# Tuning a minibinder against a bacterial acetyltransferase

A glutamate projects from a helix of this acetyltransferase from Alphaproteobacteria, and in the starting model a phenylalanine, an arginine and a tyrosine from a 63-residue minibinder gather around it. Target loops nearby offer prolines, exposed backbone and more acidic side chains.

Target sequence: MTAEPATPLNLDGYTDLPQGKIATIVTYLEMREPPARPPFQKPENWSLHRIDQDHPRYRALFRTIGEPWLWFSRAVMPDHELAAILDDPKVEAYALHDGEADVGLLELDFRTEGEAELAFLGLVPGFIGQGAGSFLMGEAIARAFANPVERFFVHTCTLDSPGALPFYMRSGFTPYRRAIEVADDPRLQGFLPMEAAAHIPVLGTPEQEKGASRPDTPFRRIQMS

Starting binder: MTEREKRIESLISEIESLSKLLAFVIRKFKEAGGKNRKEYAQAIKFLQRYLKEAIEELEEAKK

Predicted structure:
């Protein structure tokens, strides 16, 4: 029995993807000391509160923030895997509440000694432009460097908001690594609706391929550990 | 609690959270003009679908 050879990446040209795959460029960024930041005067009705112990509330917020960017991992992860992450005292998940609803997510991961990861930072669609991203970033930096860490790091990819990479760089992060992630399209896996991220056309639907089977492997963002 | 009862409670909690988010986004849609209105409208569609799915799962779990 002979397995098909892996498709090599063409470093100077094009590499065709099989139908049903998507690919992204992942940029990793780091910050080794907190930058000077202007003070942020938040609206009085905003509060930042722990949400890691309320897993259903966390999932609802994660789904809402992440669908436009094809985030799915925390939403489809089995309960025991999610609990293993969120119940770890070195993982801190916060929701920004605007007095009516949870409108933002901030998650920090300290499980690797000497490091803090900005695992997730995001806002409910349409809440952008009120300074909430800058507020959450200030809170993230303060919390990261309140611990004895050598660096605070984040990764983002070309499926994320186009503003994400410039936002991290303006916030004081410096790019240090780039990767390509190839994965099954989560819409074809049933983890997200076919209409999600309509600006990224789906290729490899059953109608297009007439009987193509769907892989069981979930799509997820690359996280630095 | 049984596993069934735990799942029912979790679904009810998720429905409550999604409902609060939907109400928030609907209010923002009504207040918005121009480009943000389209983003809020898309979020309403996402939230309505997640709510429908969670309600269907709840009904199945209660059987």
């Amino acid at each position: 029995m002979t397995a098909e050879p892996a498709t090599p990446l063409n470093l100077d040209g094009y590499t065709d993807l099989p139908q049903g795959k998507i690919a992204t460029i992942v940029t990793y960024l780091e910050m080794r000391e907190p930058p000077a930041r202007p003070p942020f005067q938040k609206p009085e009705n905003w509060s930042l509160h722990r949400i890691d112990q309320d897993h259903p509330r966390y999932r609802a917020l994660f789904r809402t923030i992440g669908e436009p960017w094809l985030w799915f991992s925390r939403a489809v992860m089995p309960d025991h895997e999610l609990a293993a992450i969120l119940d770890d005292p070195k993982v801190e998940a916060y929701a920004l509440h605007d007095g009516e609803a949870d409108v933002g997510l901030l998650e920090l991961d300290f499980r690797t000694e000497g490091e803090a990861e900005l695992a997730f930072l995001g806002l409910v669609p349409g809440f952008i432009g009120q300074g909430a991203g800058s507020f959450l970033m200030g809170e993230a930096i303060a919390r990261a460097f309140a611990n004895p860490v050598e660096r605070f790091f984040v990764h983002t990819c070309t499926l994320d908001s186009p503003g994400a990479l410039p936002f991290y760089m303006r916030s004081g992060f410096t790019p240090y690594r780039r990767a390509i992630e190839v994965a099954d399209d989560p819409r074809l896996q049933g983890f997200l609706p076919m209409e999600a991220a309509a600006h990224i056309p789906v290729l490899g639907t059953p109608e297009q391929e007439k009987g193509a089977s769907r892989p069981d492997t979930p799509f997820r963002r690359i996280q630095m550990s | 609690m049984t596993e069934r009862e735990k799942r029912i409670e979790s679904l009810i909690s998720e429905i409550e959270s999604l409902s609060k988010l939907l109400a928030f986004v609907i209010r923002k849609f009504k207040e918005a003009g121009g480009k943000n209105r389209k983003e809020y409208a898309q979020a309403i569609k996402f939230l309505q679908r997640y709510l429908k799915e969670a309600i269907e799962e709840l009904e199945e779990a209660k059987k």

Every structure and effect on binding here is a computational prediction, not a measurement. Each trial makes one swap in the current lead, the best binder so far, and is compared with it.

Trial 1. F46→I changes a residue on the binder's second helix whose ring rests against that glutamate, target E67, and its neighbour P68. Predicted affinity rises sharply, and this becomes the current lead. Isoleucine keeps both contacts, while binder Y40 gains one with target F127. A compact, branched side chain may let the helix settle more snugly.

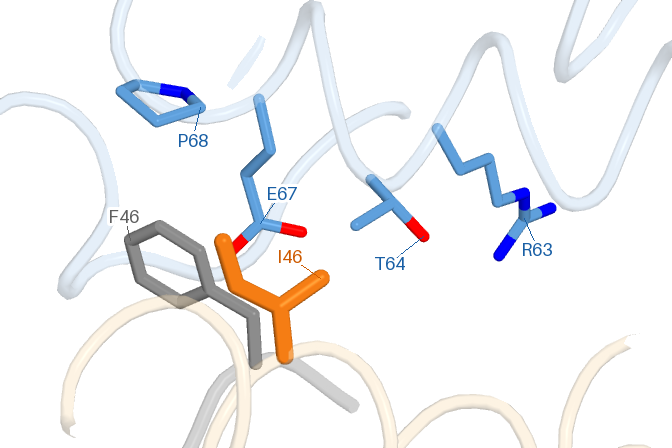
F46→I beside target R63, T64, E67 and P68, with the old side chain in gray, the new one in orange and target residues in blue. Throughout, dashed lines are the polar contacts of just the one model drawn; some don't hold up in repeat predictions, and the text doesn't count them.

Trial 2. E39→F replaces a second-helix glutamate lying against target loop residues P125 and G126. Predicted affinity falls steeply, so E39 stays. The phenylalanine touches only G126, and binder N36 loses its hydrogen bond to that residue's backbone. The bulky ring probably disturbs the fit along this loop.

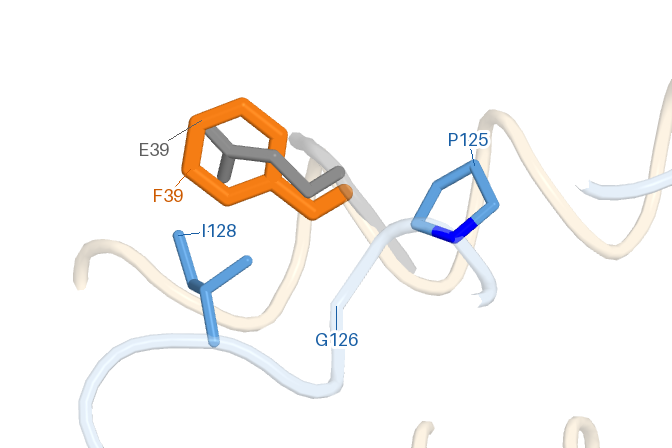
E39→F with target P125, G126 and I128.

Trial 3. S13→G removes a small side chain on the binder's first helix that meets target P56. Predicted affinity rises, and the swap is carried forward. Glycine only grazes P56, and a salt bridge appears between binder R7 and target D79. Losing the side chain may allow a small shift of the helix.

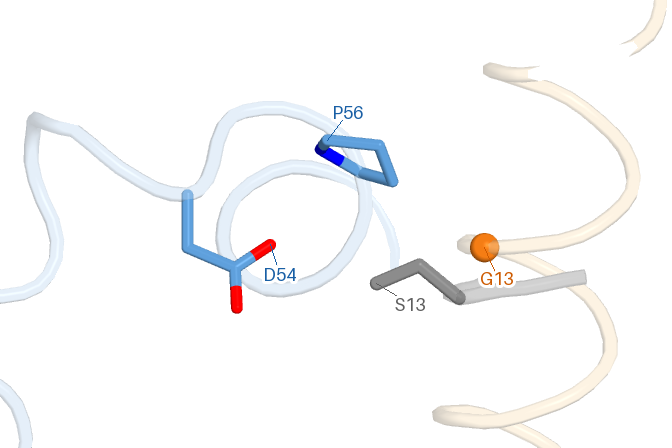
S13→G near target D54 and P56.

Trial 4. A43→Q lengthens a second-helix residue whose methyl group sits against target P125. The result is a large fall in predicted affinity, and alanine remains. Glutamine keeps that contact and hydrogen-bonds to the backbone of target T64, but binder N36 and E39 both lose hold of target G126. The extra length seems to push them off the loop, costing more than the new bond repays.

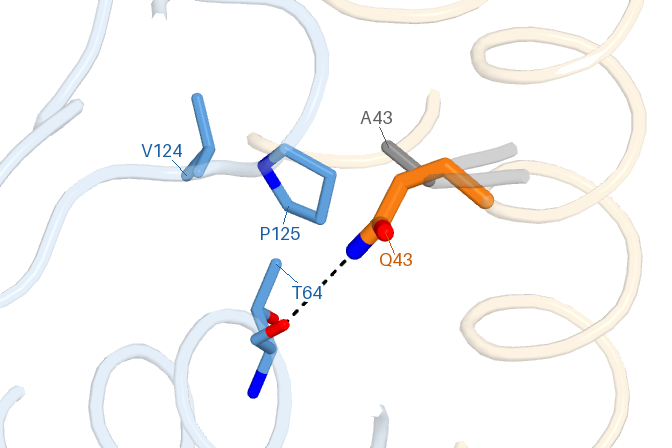
A43→Q among target T64, V124 and P125.

Trial 5. I46→M returns to the binder position touching target E67 and P68. Predicted affinity falls a long way, and the swap is dropped. Methionine reaches target T64 and E67 but leaves P68, and binder Y40 loses target F127. Being hydrophobic is apparently not enough here, and isoleucine's shorter, stiffer shape probably matters.

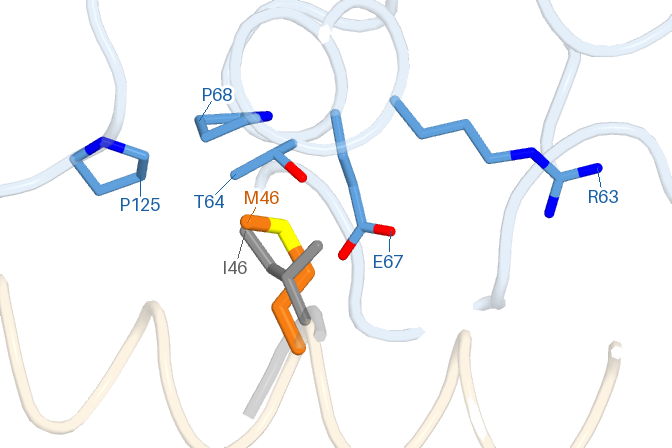
I46→M with target T64, E67 and P68.

Trial 6. I46→R puts a positive charge in place of the same isoleucine, next to target E67 and P68. Predicted affinity falls heavily, so I46 stays. Arginine touches E67 without forming a salt bridge and gives up P68. Binder E53 gains a salt bridge to target R63, but binder L21 and N36 lose target T64 and G126 respectively. Shape appears to count for more than complementary charge at this spot.

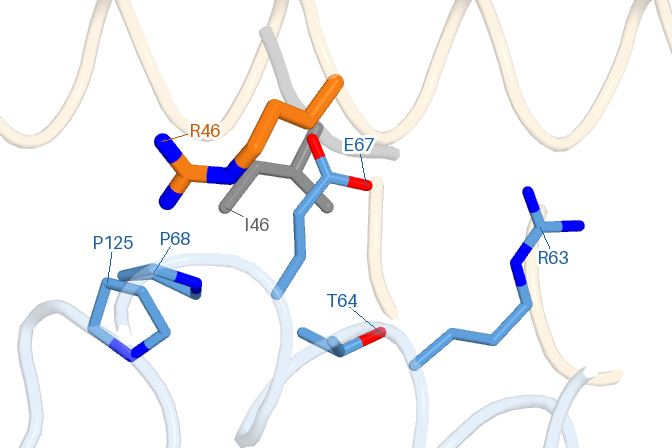
I46→R with target R63, T64, E67 and P68.

Trial 7. R49→K alters a second-helix arginine that forms salt bridges with target E67 and E195 and leans on P193. Predicted affinity holds steady, and the current lead keeps arginine. Lysine makes no lasting contact with the target, which suggests that those salt bridges contribute less than their appearance implies.

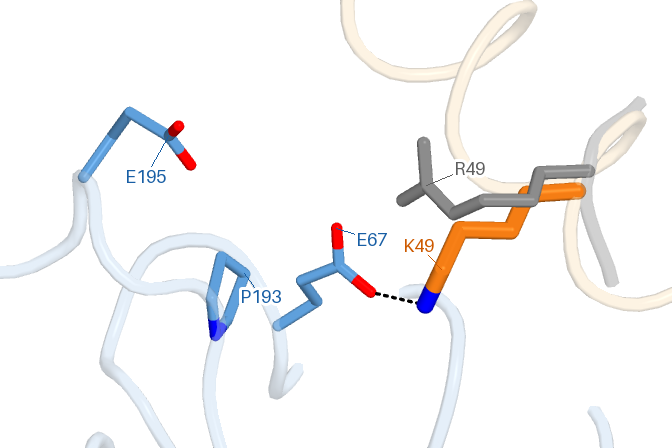
R49→K near target E67, P193 and E195.

Trial 8. Q42→L exchanges a polar second-helix residue touching target P68 for a hydrophobic one. There is no real change in predicted affinity, and Q42 is retained. Leucine meets the same proline, so either side chain seems able to supply this contact.

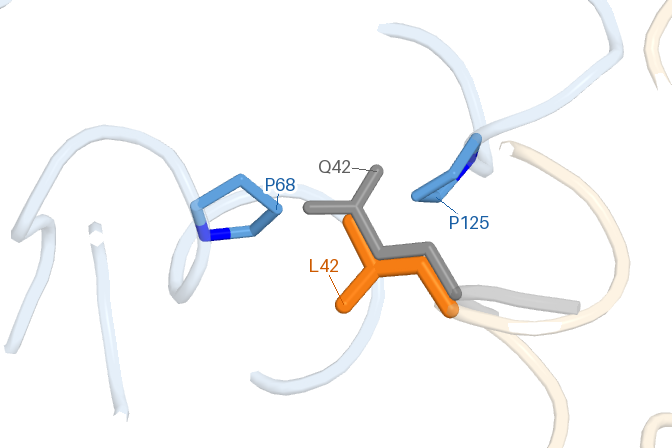
Q42→L beside target P68 and P125.

Trial 9. L47→F enlarges a second-helix leucine that rests on target T64. Predicted affinity falls sharply, leaving leucine in place. The ring still touches T64, but on the binder's first helix L21 loses that residue and S17 loses target R57. The added bulk may nudge the neighbouring helix away from the target.

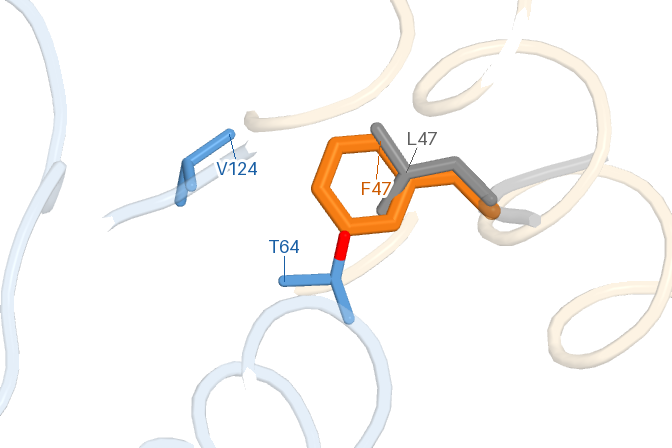
L47→F with target T64 and V124.

Trial 10. L21→I moves the branch point of a first-helix side chain in contact with target T64. Predicted affinity rises, and the swap joins the current lead. Isoleucine only brushes target L61, A101, D102 and V124, while binder R7 loses its salt bridge to target D79 and binder S17 eases off target R57. These contacts do not explain the gain.

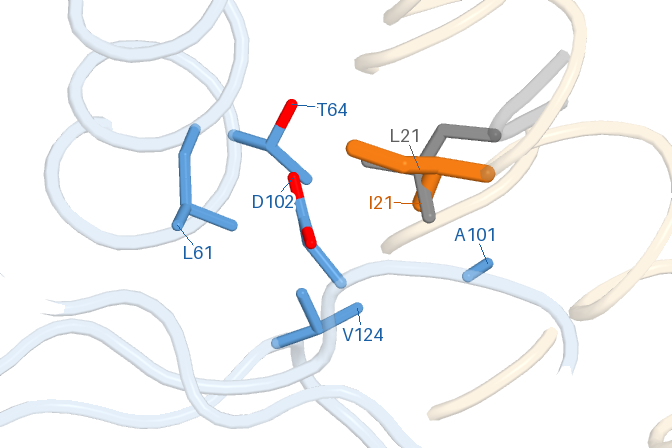
L21→I among target L61, T64, A101, D102 and V124.

Trial 11. R49→D reverses the charge of the binder residue that pairs with target E67 and E195 and touches P193. A steep fall in predicted affinity follows, and R49 stays. Aspartate has no stable target contact, but neither did lysine, which was tolerated. The likely difference is repulsion between aspartate and the two target glutamates.

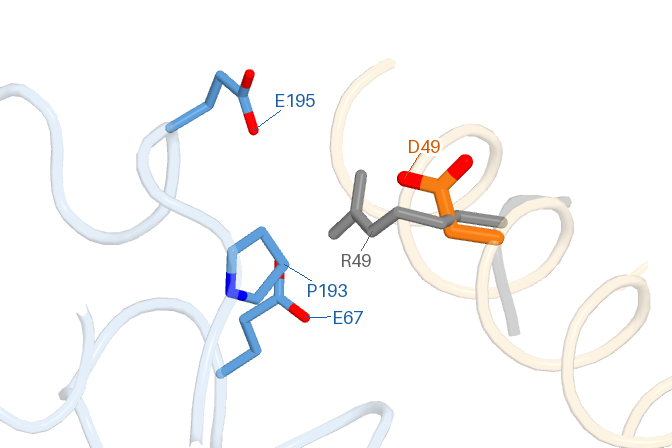
R49→D near target E67, P193 and E195.

Trial 12. N36→R changes a residue in the binder's loop that hydrogen-bonds to the backbone of target G126. Predicted affinity is about the same, so asparagine remains. Arginine keeps that bond, adds another to the backbone of target I128 and touches Q130, while binder E39 loses target P125. That loss, or the cost of ordering a flexible side chain, may cancel the gains.

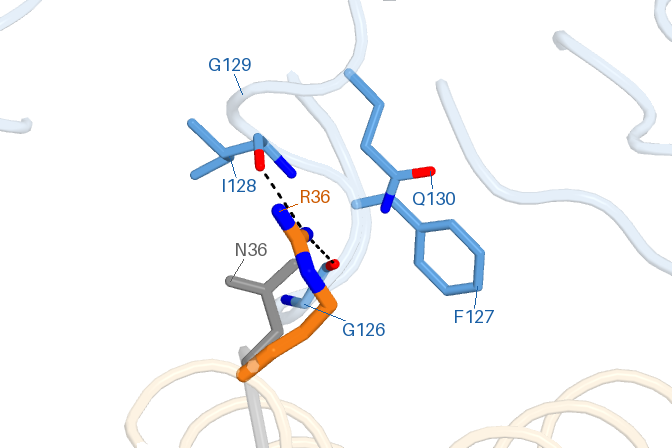
N36→R along target G126, F127, I128, G129 and Q130.

Trial 13. A43→G takes away the binder methyl group that meets target P125. Predicted affinity hardly moves, and the current lead keeps alanine. Glycine just skims P125 and binder E39 loses the target loop, but binder I21 and N36 pick up target L61 and I128 respectively. Taken with the glutamine result, this suggests that position 43 mainly needs to be small.

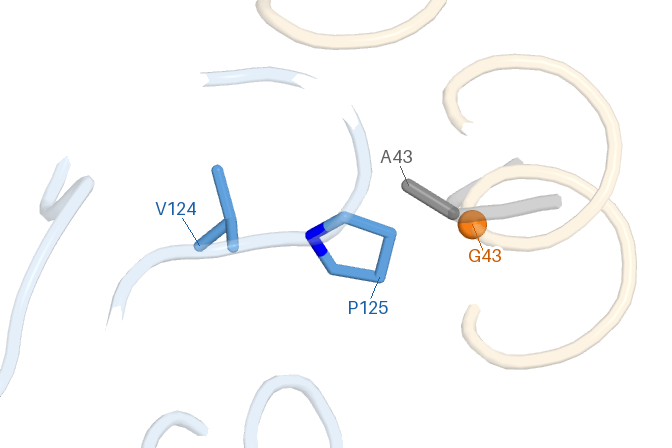
A43→G beside target V124 and P125.

Trial 14. F24→P replaces a first-helix ring nestled among target D98, E100, A101, V103 and F127. Predicted affinity stays level, and the swap is not adopted. Proline retains only E100 and A101, but binder V25 now meets target F127 and binder K28 forms a salt bridge with target E100. These neighbours may compensate, although proline's tendency to disrupt helices makes the result surprising.

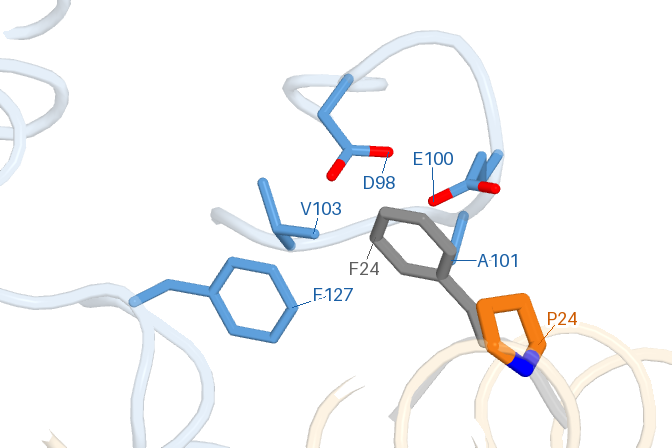
F24→P among target D98, E100, A101, V103 and F127.

Trial 15. S17→F puts a ring in place of a first-helix serine in faint contact with target R57, A60 and D102. Predicted affinity falls, and serine stays. Phenylalanine lies against target D54 and R57, a charged patch that probably suits a large hydrophobic group poorly.

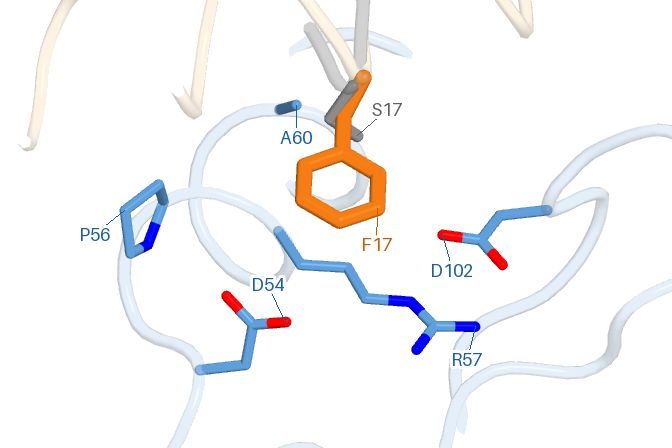
S17→F near target D54, R57, A60 and D102.

The best design overall carries S13→G + L21→I + F46→I. Its predicted affinity is far above that of the starting binder, and its interface is modelled with confidence.

Final binder: MTEREKRIESLIGEIESLSKILAFVIRKFKEAGGKNRKEYAQAIKILQRYLKEAIEELEEAKK

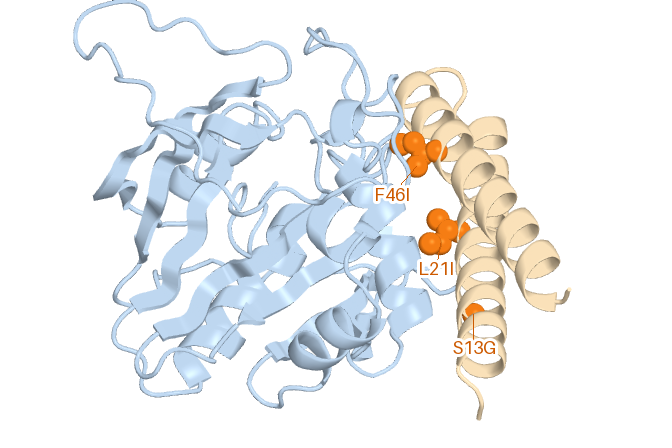
The final complex, with the target in pale blue, the binder in pale orange and the side chains changed by S13→G + L21→I + F46→I as orange spheres.

What does this target want from a binder? The predictions favor a closely fitted second helix: isoleucine at 46 against target E67 and P68, leucine at 47 on target T64, and a small residue at 43 facing target P125. Binder N36, E39 and Y40 hold the target loop around G126, and several of the large predicted losses come with a loosening there. Binder Y50 hydrogen-bonds to target E67 and binder R27 pairs with target E100, though these two, like Y40, are untested by any swap.

On the binder's first helix, the predictions favor glycine at 13, isoleucine at 21 and serine over phenylalanine at 17. Binder positions 24, 36 and 42 each tolerate the one alternative tried, and 49 accepts either arginine or lysine. The choices to avoid are a negative charge at 49, phenylalanine at 17, 39, 46 or 47, and long, flexible side chains at 43 or 46. On this surface, predicted affinity seems to depend more on side chains that fit without displacing their neighbours than on extra hydrogen bonds or salt bridges.